# Changing a nanobody against phosphoglycolate phosphatase

The surface covered by this nanobody is a patch of helices and adjoining loops on a bacterial phosphoglycolate phosphatase, where nonpolar side chains lie among charged ones. Every structure here is predicted, and every effect reflects a model's rating of the interface, not a measurement.

Target sequence: MIRNILFDFDGVILDSMKIKGDGFVELFKAYPERERNELEKYHYANGGVSRFAKIRYFFTHLIHQEISETEVECLANRFGEIIAQKLFDPANLIPETVAFIEHHCAHYNCHIVSGAEERELKNLCNHFKIDHYFKSIHGSPTPKPELVRAVLEHNHYHQDDTILIGDSINDYHAAQANGIRFYGYNNGELKPFGCYLESFNGFRP

Starting nanobody: QVQLQESGGGLVQPGGSLRLSCAASGSISSFIFLGWYRQPPGKQREWVATITKDGNTNYADSVKGRFAISRDNAKNTVYLQMNDLKPEDTAVYYCNAMGSGSYSWGQGTQVTVSS

A model of the two together, with the target as the first chain:
């Protein structure tokens, strides 16, 4: 019997992947177009990976330049500034997901575990007035497998009673690392990786 | 399927006020969000204000302190009180609702702020 639902945020609750993709292109507009386009492709293939990891990837794998952690943090903050106005638009909420959570949060223990930057994530949830649906909300820079483990341990949840719903392969790996069931959503590439949720309408785990 | 119809737009001088209304064809009490958006000439539609099911309000920075969103569940109507209007507030204003897993949008009402 499922009692606990862990939600990814981007692509599950908020329709934000394009906003963030455009944000990375803008952040690195002073860099060559080829490498910016490769980062954009990486972003869409790696929806669950944090902005910190994507910035490191750009420098180490695409530009082949060293970058300090202080520089990564500075760029992550600028990225947040670039995307904020579009990101905070309530029309980006995915209606079927929000309706499911609103109707069922009294029955299930709902949590967010996300690659999104944690301060920004909590600010978004407060702005949209959806934070009250969740027992807890967790984001980057802490990696998603560690976030899932922390939720399970701190709440004494059984693995068999807990699911993770996500839109990226990184969500599947986080679920697998923690021995919980994965439901893919909003990304047909995930259909081979366990359960797949076509729609929240009528969903009753 | 709830239909939304805006009214109350018009021509107003800078510093003036208008009150927009959005009438729903059915009950609005269950909608998770009700809101106002606007589309300035030649620009993309932008968020203006939101009111939640519980009555909490939020505003875009550009209108904070000048605009007030409210709802009347008995009349199935959402309002936008617009004060201290500026030329940059010129736009088509749309009412919007999110409820049973989908969005509903109105047809829009024109607001023009010009001397």
């Amino acid at each position: 019997m499922i009692r606990n639902i862990l939600f990814d945020f981007d692509g599950v609750i908020l329709d934000s992947m394009k906003i963030k993709g455009d944000g990375f292109v803008e952040l690195f507009k002073a860099y060559p177009e080829r490498e910016r386009n490769e980062l954009e492709k990486y972003h869409y293939a790696n929806g669950g990976v944090s902005r910190f990891a994507k910035i490191r990837y750009f420098f180490t794998h695409l530009i082949h330049q060293e970058i300090s952690e202080t520089e990564v943090e500075c760029l992550a903050n600028r990225f947040g500034e670039i995307i904020a106005q579009k990101l905070f638009d309530p029309a980006n909420l995915i209606p079927e997901t929000v309706a499911f959570i609103e109707h069922h949060c009294a029955h299930y223990n709902c949590h967010i575990v996300s690659g999104a930057e944690e301060r920004e994530l909590k600010n978004l949830c407060n702005h949209f007035k959806i934070d009250h649906y969740f027992k807890s909300i967790h984001g980057s820079p802490t990696p998603k497998p560690e976030l899932v483990r922390a939720v399970l341990e701190h709440n004494h949840y059984h693995q068999d009673d807990t699911i993770l719903i996500g839109d990226s392969i990184n969500d599947y790996h986080a679920a697998q690392a923690n021995g919980i069931r994965f439901y893919g959503y909003n990304n047909g590439e995930l259909k081979p990786f366990g359960c797949y949720l076509e729609s929240f309408n009528g969903f009753r785990p | 399927q709830v239909q939304l119809q805006e009214s109350g737009g018009g021509l107003v001088q800078p510093g003036g006020s208008l009150r927009l209304s959005c009438a729903a064809s059915g009950s609005i009490s269950s909608f998770i969000f009700l809101g106002w958006y606007r589309q300035p000439p030649g620009k993309q539609r932008e968020w203006v204000a939101t009111i939640t099911k519980d009555g909490n309000t939020n505003y875009a920075d550009s209108v904070k302190g000048r605009f007030a969103i409210s709802r009347d569940n008995a009349k199935n109507t959402v309002y936008l009180q617009m004060n201290d209007l500026k030329p940059e507030d010129t736009a088509v204003y749309y009412c919007n609702a999110m409820g049973s897993g989908s969005y509903s949008w109105g047809q829009g009402t024109q607001v023009t702020v010009s001397s």

Numbering runs sequentially along each chain and follows no antibody scheme. Each mutant is made from, and compared with, the best design so far, called the current lead. At first this is the starting nanobody, which the model cannot place on the target with confidence.

## Ile32His

What happens when histidine replaces the binder's Ile32, a CDR1 residue with no reliable contacts yet? The mutant scores below the current lead. Its placement is also uncertain, so no contact explains the drop.

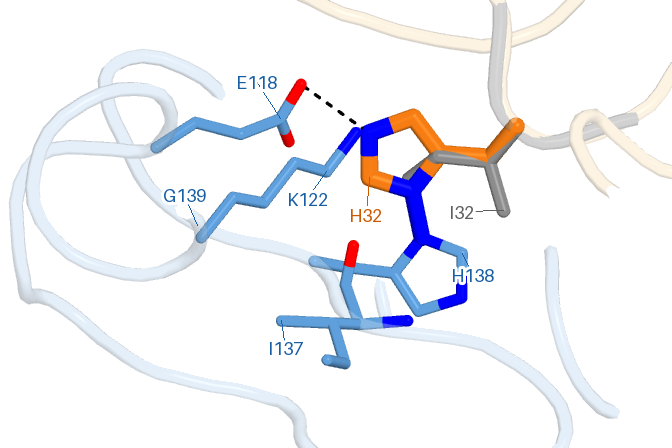
Ile32His near target Glu118, Lys122 and His138, with the old binder laid onto the new pose; in the close-ups, old side chains are gray, new ones orange and target residues blue. Throughout, dashed lines are the polar contacts of just the one model drawn; the text follows the consensus of the predictions, so the two can differ.

## Thr50Pro

How does proline fare in place of Thr50, which lies in CDR2 and has no known partner? The change is predicted to be deleterious, and the pose stays unresolved. Proline restricts the backbone and lacks an amide hydrogen, which may suit this position poorly.

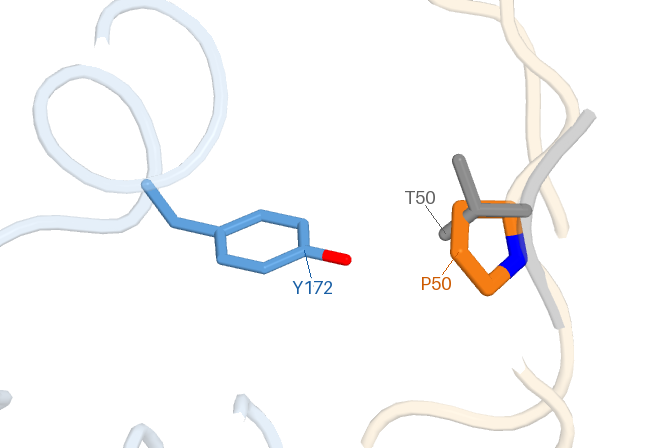
Thr50Pro near target Tyr172, with the old binder superimposed on the new pose.

## Ile32Val/Phe33Leu/Asn58Pro

What comes of two smaller CDR1 side chains and a proline in CDR2, all at positions without established contacts? Predicted binding is reduced. No dependable pose emerges, and the loss cannot be assigned to any one change.

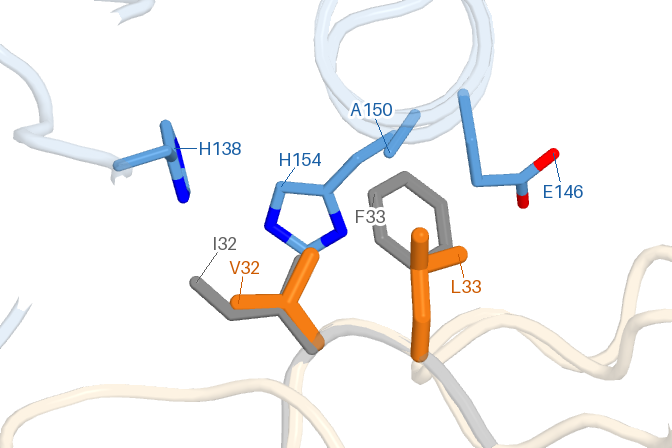
Ile32Val and Phe33Leu near target His138, Glu146, Ala150 and His154, with the old binder laid onto the new pose.

## Phe33Trp/Asn58Asp/Tyr103Phe

What if CDR1 gains a larger ring, CDR2 gains a negative charge and CDR3 loses a hydroxyl? None of the old residues has a trustworthy contact. This mutant underperforms in silico, and with its placement still in doubt, the cause is unclear.

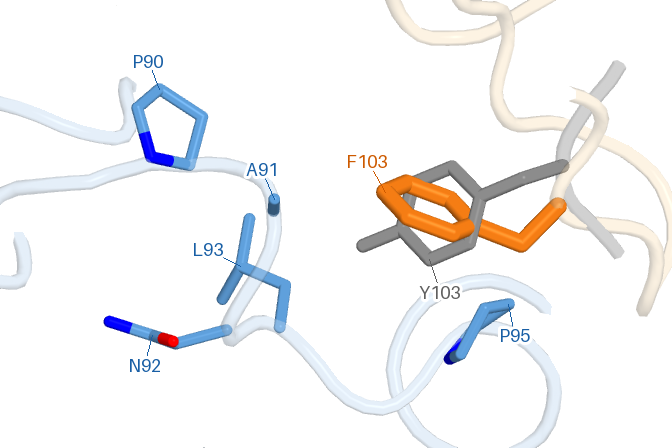
Tyr103Phe beside target Pro90, Ala91, Leu93 and Pro95.

## Thr50Gln/Asn56Ile/Asn58Lys

How does CDR2 respond when three small polar residues, none with a defined partner, become a longer amide, a branched hydrocarbon and a positive charge? The combination is expected to reduce affinity. Again there is no reliable interface to interpret.

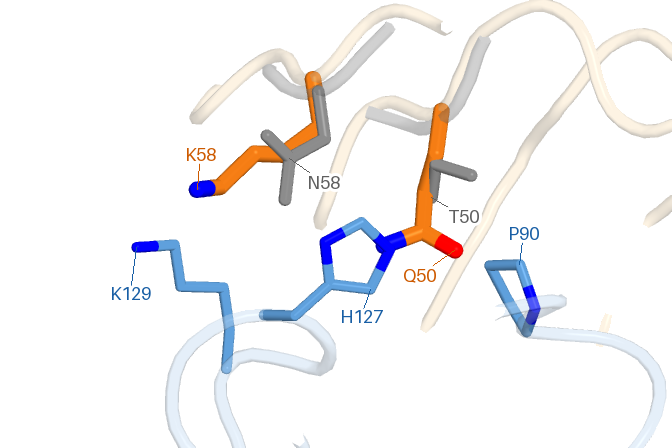
Asn58Lys and Thr50Gln near target Pro90, His127 and Lys129.

## Ile32Arg

What does a long, charged side chain do in place of Ile32, whose contacts remain unknown? The mutant scores below the current lead and finds no settled pose. Neither polar replacement has helped here, although the structures cannot say why. The starting nanobody remains the current lead.

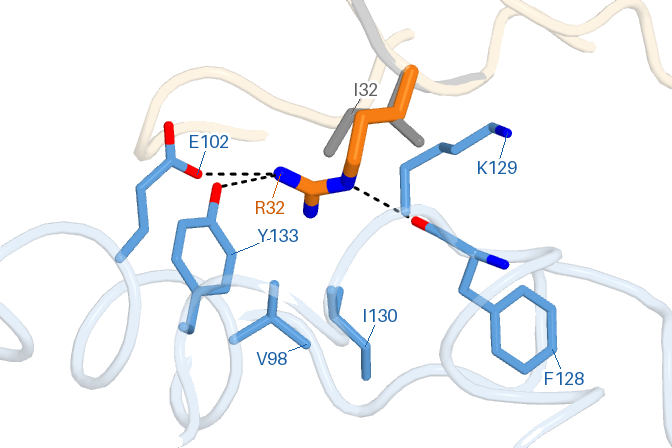
Ile32Arg near target Val98, Glu102, Phe128 and Ile130, with the old binder laid onto the new pose.

## Phe33Leu

What does leucine do on its own in place of CDR1's Phe33, which has no assignable contacts? Predicted binding is greatly improved, and this mutant becomes the current lead.

The nanobody now has a confident pose, in which Leu33 just grazes target Pro90, Leu93 and Phe128. Such light contact hardly explains the gain. Perhaps a smaller nonpolar side chain lets neighboring residues settle against the target. The same change appeared in a losing triple mutant, so its companions there apparently masked its value.

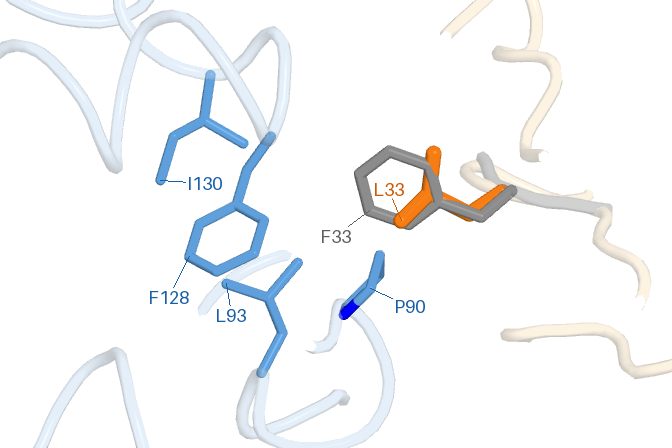
Phe33Leu beside target Pro90, Leu93, Phe128 and Ile130.

## Tyr103Phe

In CDR3, Tyr103 packs against target Ala91 and Pro95 and hydrogen-bonds to the backbone of Pro90, Ala91 and Leu93. What follows from removing its hydroxyl? The mutant outperforms the current lead in silico and replaces it.

Phe103 keeps the packing on Ala91 and Pro95 without the hydrogen bonds. A buried hydroxyl must give up its bonds to water, and those it makes here may not repay that cost.

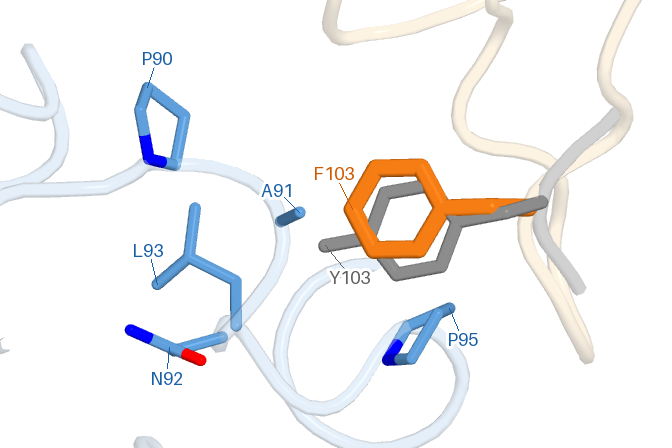
Tyr103Phe beside target Pro90, Ala91, Asn92, Leu93 and Pro95.

## Leu33Ser

Leu33 now brushes target Pro90 and Leu93. How does a small, polar serine compare? It scores far below the current lead, and the confident pose is lost. Smaller is therefore not always better. Since phenylalanine also fares poorly, the position seems to need moderate nonpolar bulk, possibly to support the binder's own loops.

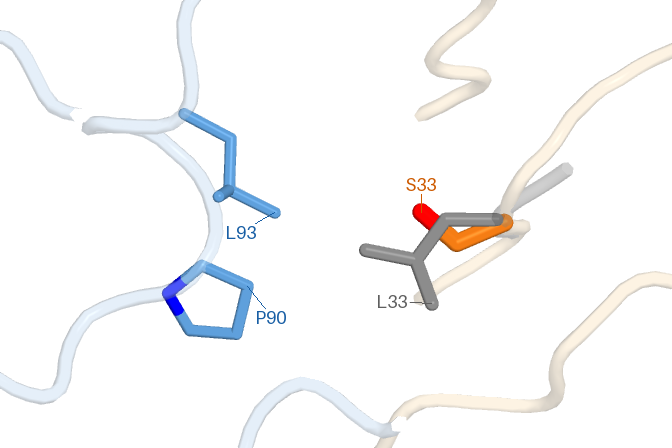
Leu33Ser near target Pro90 and Leu93, with the mutant laid onto the earlier design's pose.

## Phe103Asn

What happens if the Phe103 ring, resting on target Ala91 and Pro95, gives way to a short amide? The change is predicted to be strongly deleterious, and the model no longer places the binder reliably. Together with the tyrosine result, this suggests that covering these nonpolar residues matters more than offering hydrogen bonds.

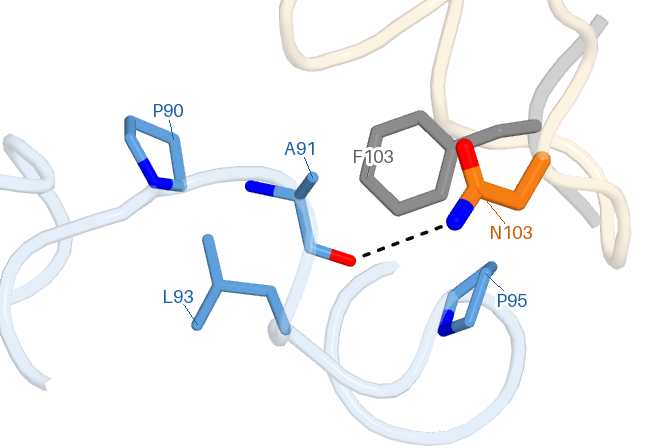
Phe103Asn near target Pro90, Ala91, Leu93 and Pro95.

## Thr50Met

Thr50 in CDR2 lies against target Pro90. What does a longer, flexible side chain do here? Methionine is expected to enhance affinity substantially, and the mutant becomes the current lead.

Met50 reaches target Phe128 and Lys129, while the binder's framework Tyr37 gains packing against target Asp89. The likely benefit is nonpolar contact with the phenylalanine ring and the hydrocarbon stem of the lysine.

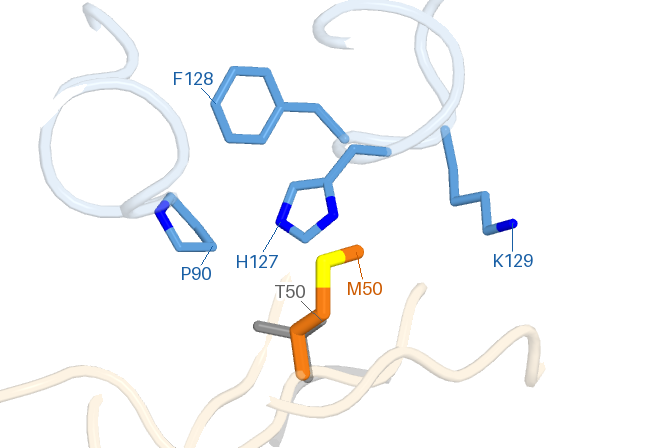
Thr50Met beside target Pro90, His127, Phe128 and Lys129.

## Ile32Phe/Thr52Phe/Ser100Gly

Ile32 packs on target Val98, Ala99 and Glu102, and Thr52 in CDR2 touches target Lys129. Ser100 in CDR3 makes a backbone-to-backbone hydrogen bond with target Glu96. What is the net effect of two rings and a glycine? Predicted binding is essentially unchanged, so the current lead stays.

Phe32 meets target Val98, Glu102 and Ile130, Phe52 covers target Phe128 and Lys129, and Gly100 has no steady contact. Met50 adds packing on target Pro90 and His127. The binder's Asn58 trades its hydrogen bond to His127 for packing, and Tyr37 loses its packing on Asp89. These gains and losses may roughly cancel.

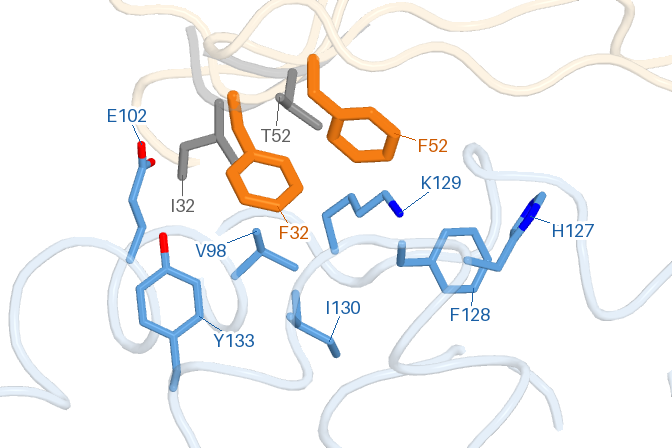
Ile32Phe and Thr52Phe near target Val98, Glu102, Phe128, Lys129 and Ile130.

## Thr52Phe

How does phenylalanine fare alone in place of Thr52, which touches target Lys129? This mutant underperforms the current lead by a wide margin in silico.

Phe52 packs on target Phe128 and Lys129, and Met50 again picks up target Pro90 and His127. The two large side chains may compete for one surface. Both were present in the neutral triple mutant, however, so any crowding must depend on the other changes.

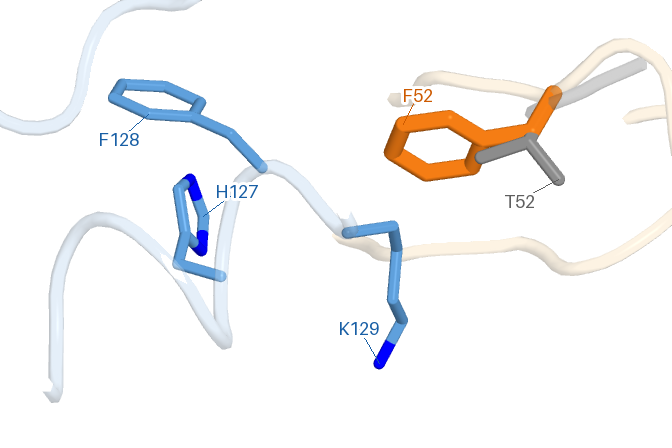
Thr52Phe beside target His127, Phe128 and Lys129.

## Ile32Phe

And what of phenylalanine alone in place of Ile32, which lies on target Val98, Ala99 and Glu102? The change is predicted to be deleterious.

Phe32 keeps Val98 and reaches target Ile130 and Tyr133, but leaves Ala99 and Glu102. The ring may sit less well without Phe52, since it retained Glu102 in the triple mutant.

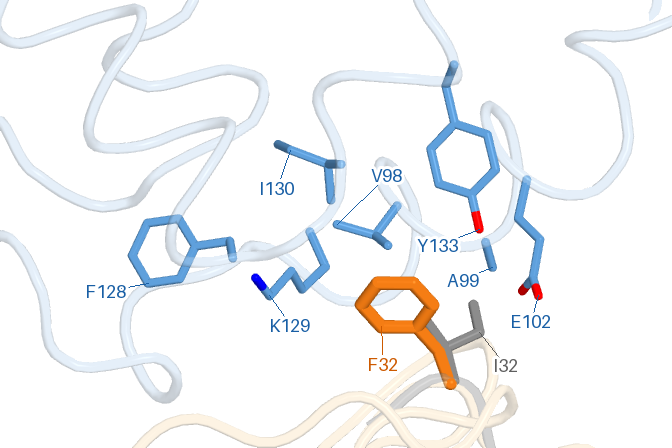
Ile32Phe near target Val98, Ala99, Glu102, Ile130 and Tyr133.

## Ile32Phe/Met50Thr/Thr52Phe

What if both rings enter while position 50 returns to threonine? In the current lead, Ile32 touches target Val98, Ala99 and Glu102, Met50 touches Phe128 and Lys129, and Thr52 also touches Lys129. The mutant scores above the current lead and takes its place.

Phe32 packs on target Val98, Glu102 and Ile130. Phe52 takes over Phe128 and Lys129, Thr50 only skims Pro90, and the binder's Asn58 gains packing on target His127. Each ring alone was unfavorable, and threonine earlier did far worse than methionine, so the gain belongs to the combination. Plausibly, the short Thr50 leaves room for the rings to settle together.

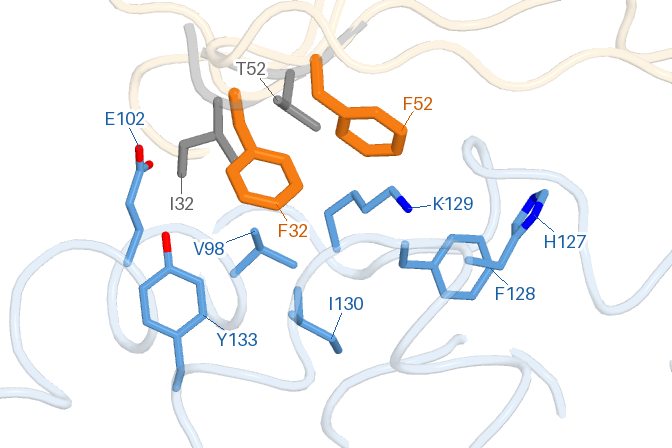
Ile32Phe and Thr52Phe near target Val98, Glu102, His127, Phe128, Lys129 and Ile130.

## Phe52Gln

Phe52 lies across target Phe128 and Lys129. How does a polar glutamine behave there? It is expected to reduce affinity sharply, and the pose becomes uncertain. With Met50 gone, the ring is probably the main nonpolar cover for this spot, a role an amide fills poorly.

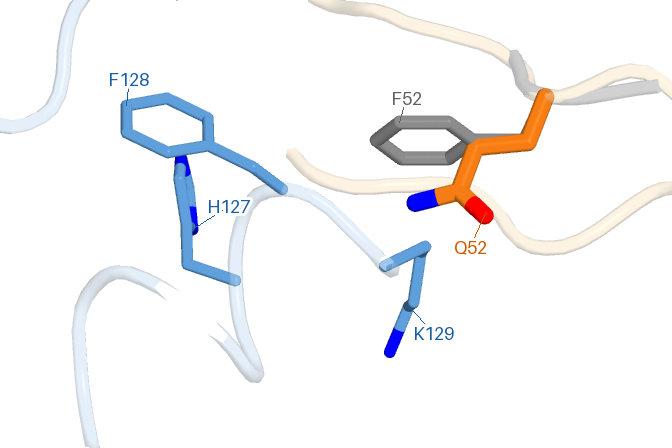
Phe52Gln near target His127, Phe128 and Lys129, with the mutant laid onto the earlier design's pose.

## Met98Leu

The binder's Met98, in CDR3, packs against target Leu93, Pro95 and Val98. What difference does a branched side chain of similar size make? The change is predicted to be neutral and is not carried forward. Leu98 touches the same residues, suggesting that either nonpolar shape serves.

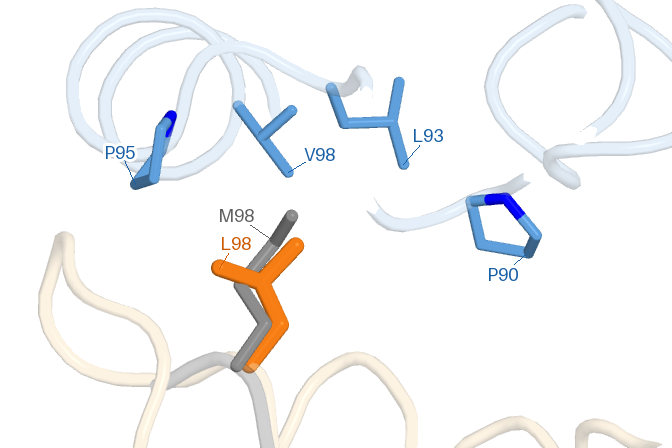
Met98Leu beside target Pro90, Leu93, Pro95 and Val98.

## The resulting design

The best design overall carries Ile32Phe/Phe33Leu/Thr52Phe/Tyr103Phe, with the original threonine at position 50. It scores far above the starting nanobody and has a confident predicted interface.

Its sequence: QVQLQESGGGLVQPGGSLRLSCAASGSISSFFLLGWYRQPPGKQREWVATIFKDGNTNYADSVKGRFAISRDNAKNTVYLQMNDLKPEDTAVYYCNAMGSGSFSWGQGTQVTVSS

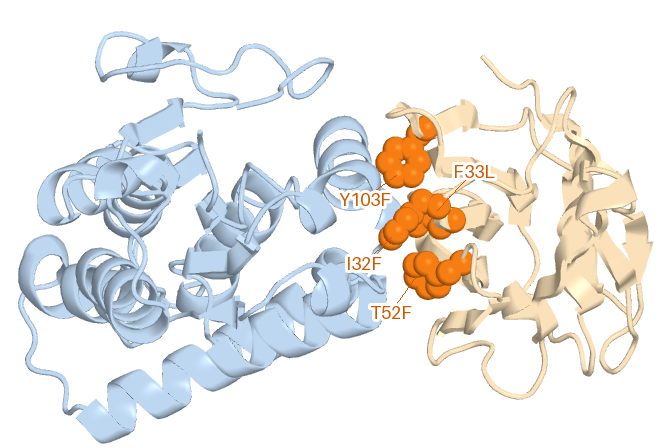
The whole complex, with the target pale blue, the binder pale orange and side chains that differ from the start as orange spheres.

## What this target wants from a binder

The predictions favor nonpolar cover across the patch. Binder Phe103 lies on target Ala91 and Pro95, and methionine or leucine at binder position 98 covers target Leu93, Pro95 and Val98. Target Phe128 and Lys129 take a large nonpolar partner, either Met50 or, in the best design, Phe52 supported by Thr50 and by Phe32 on target Val98, Glu102 and Ile130. Leucine is favored at position 33 despite making little direct contact.

Other modelled contacts complete the interface. Binder Tyr37 hydrogen-bonds to target Asp89 and the Ala91 backbone, Lys53 forms a salt bridge with target Glu102, and Asn58 hydrogen-bonds to target His127. Binder Asn56 packs on target Lys129, and framework Trp47 and Trp105 rest on target Pro90 and His127 and on Ala91, respectively. None of these residues was changed alone, so their individual worth is untested.

The predictions argue against serine or phenylalanine at binder position 33, asparagine or tyrosine at 103, and glutamine in place of Phe52. They also disfavor adding either Phe32 or Phe52 singly alongside Met50, so positions 32, 50 and 52 are best chosen together.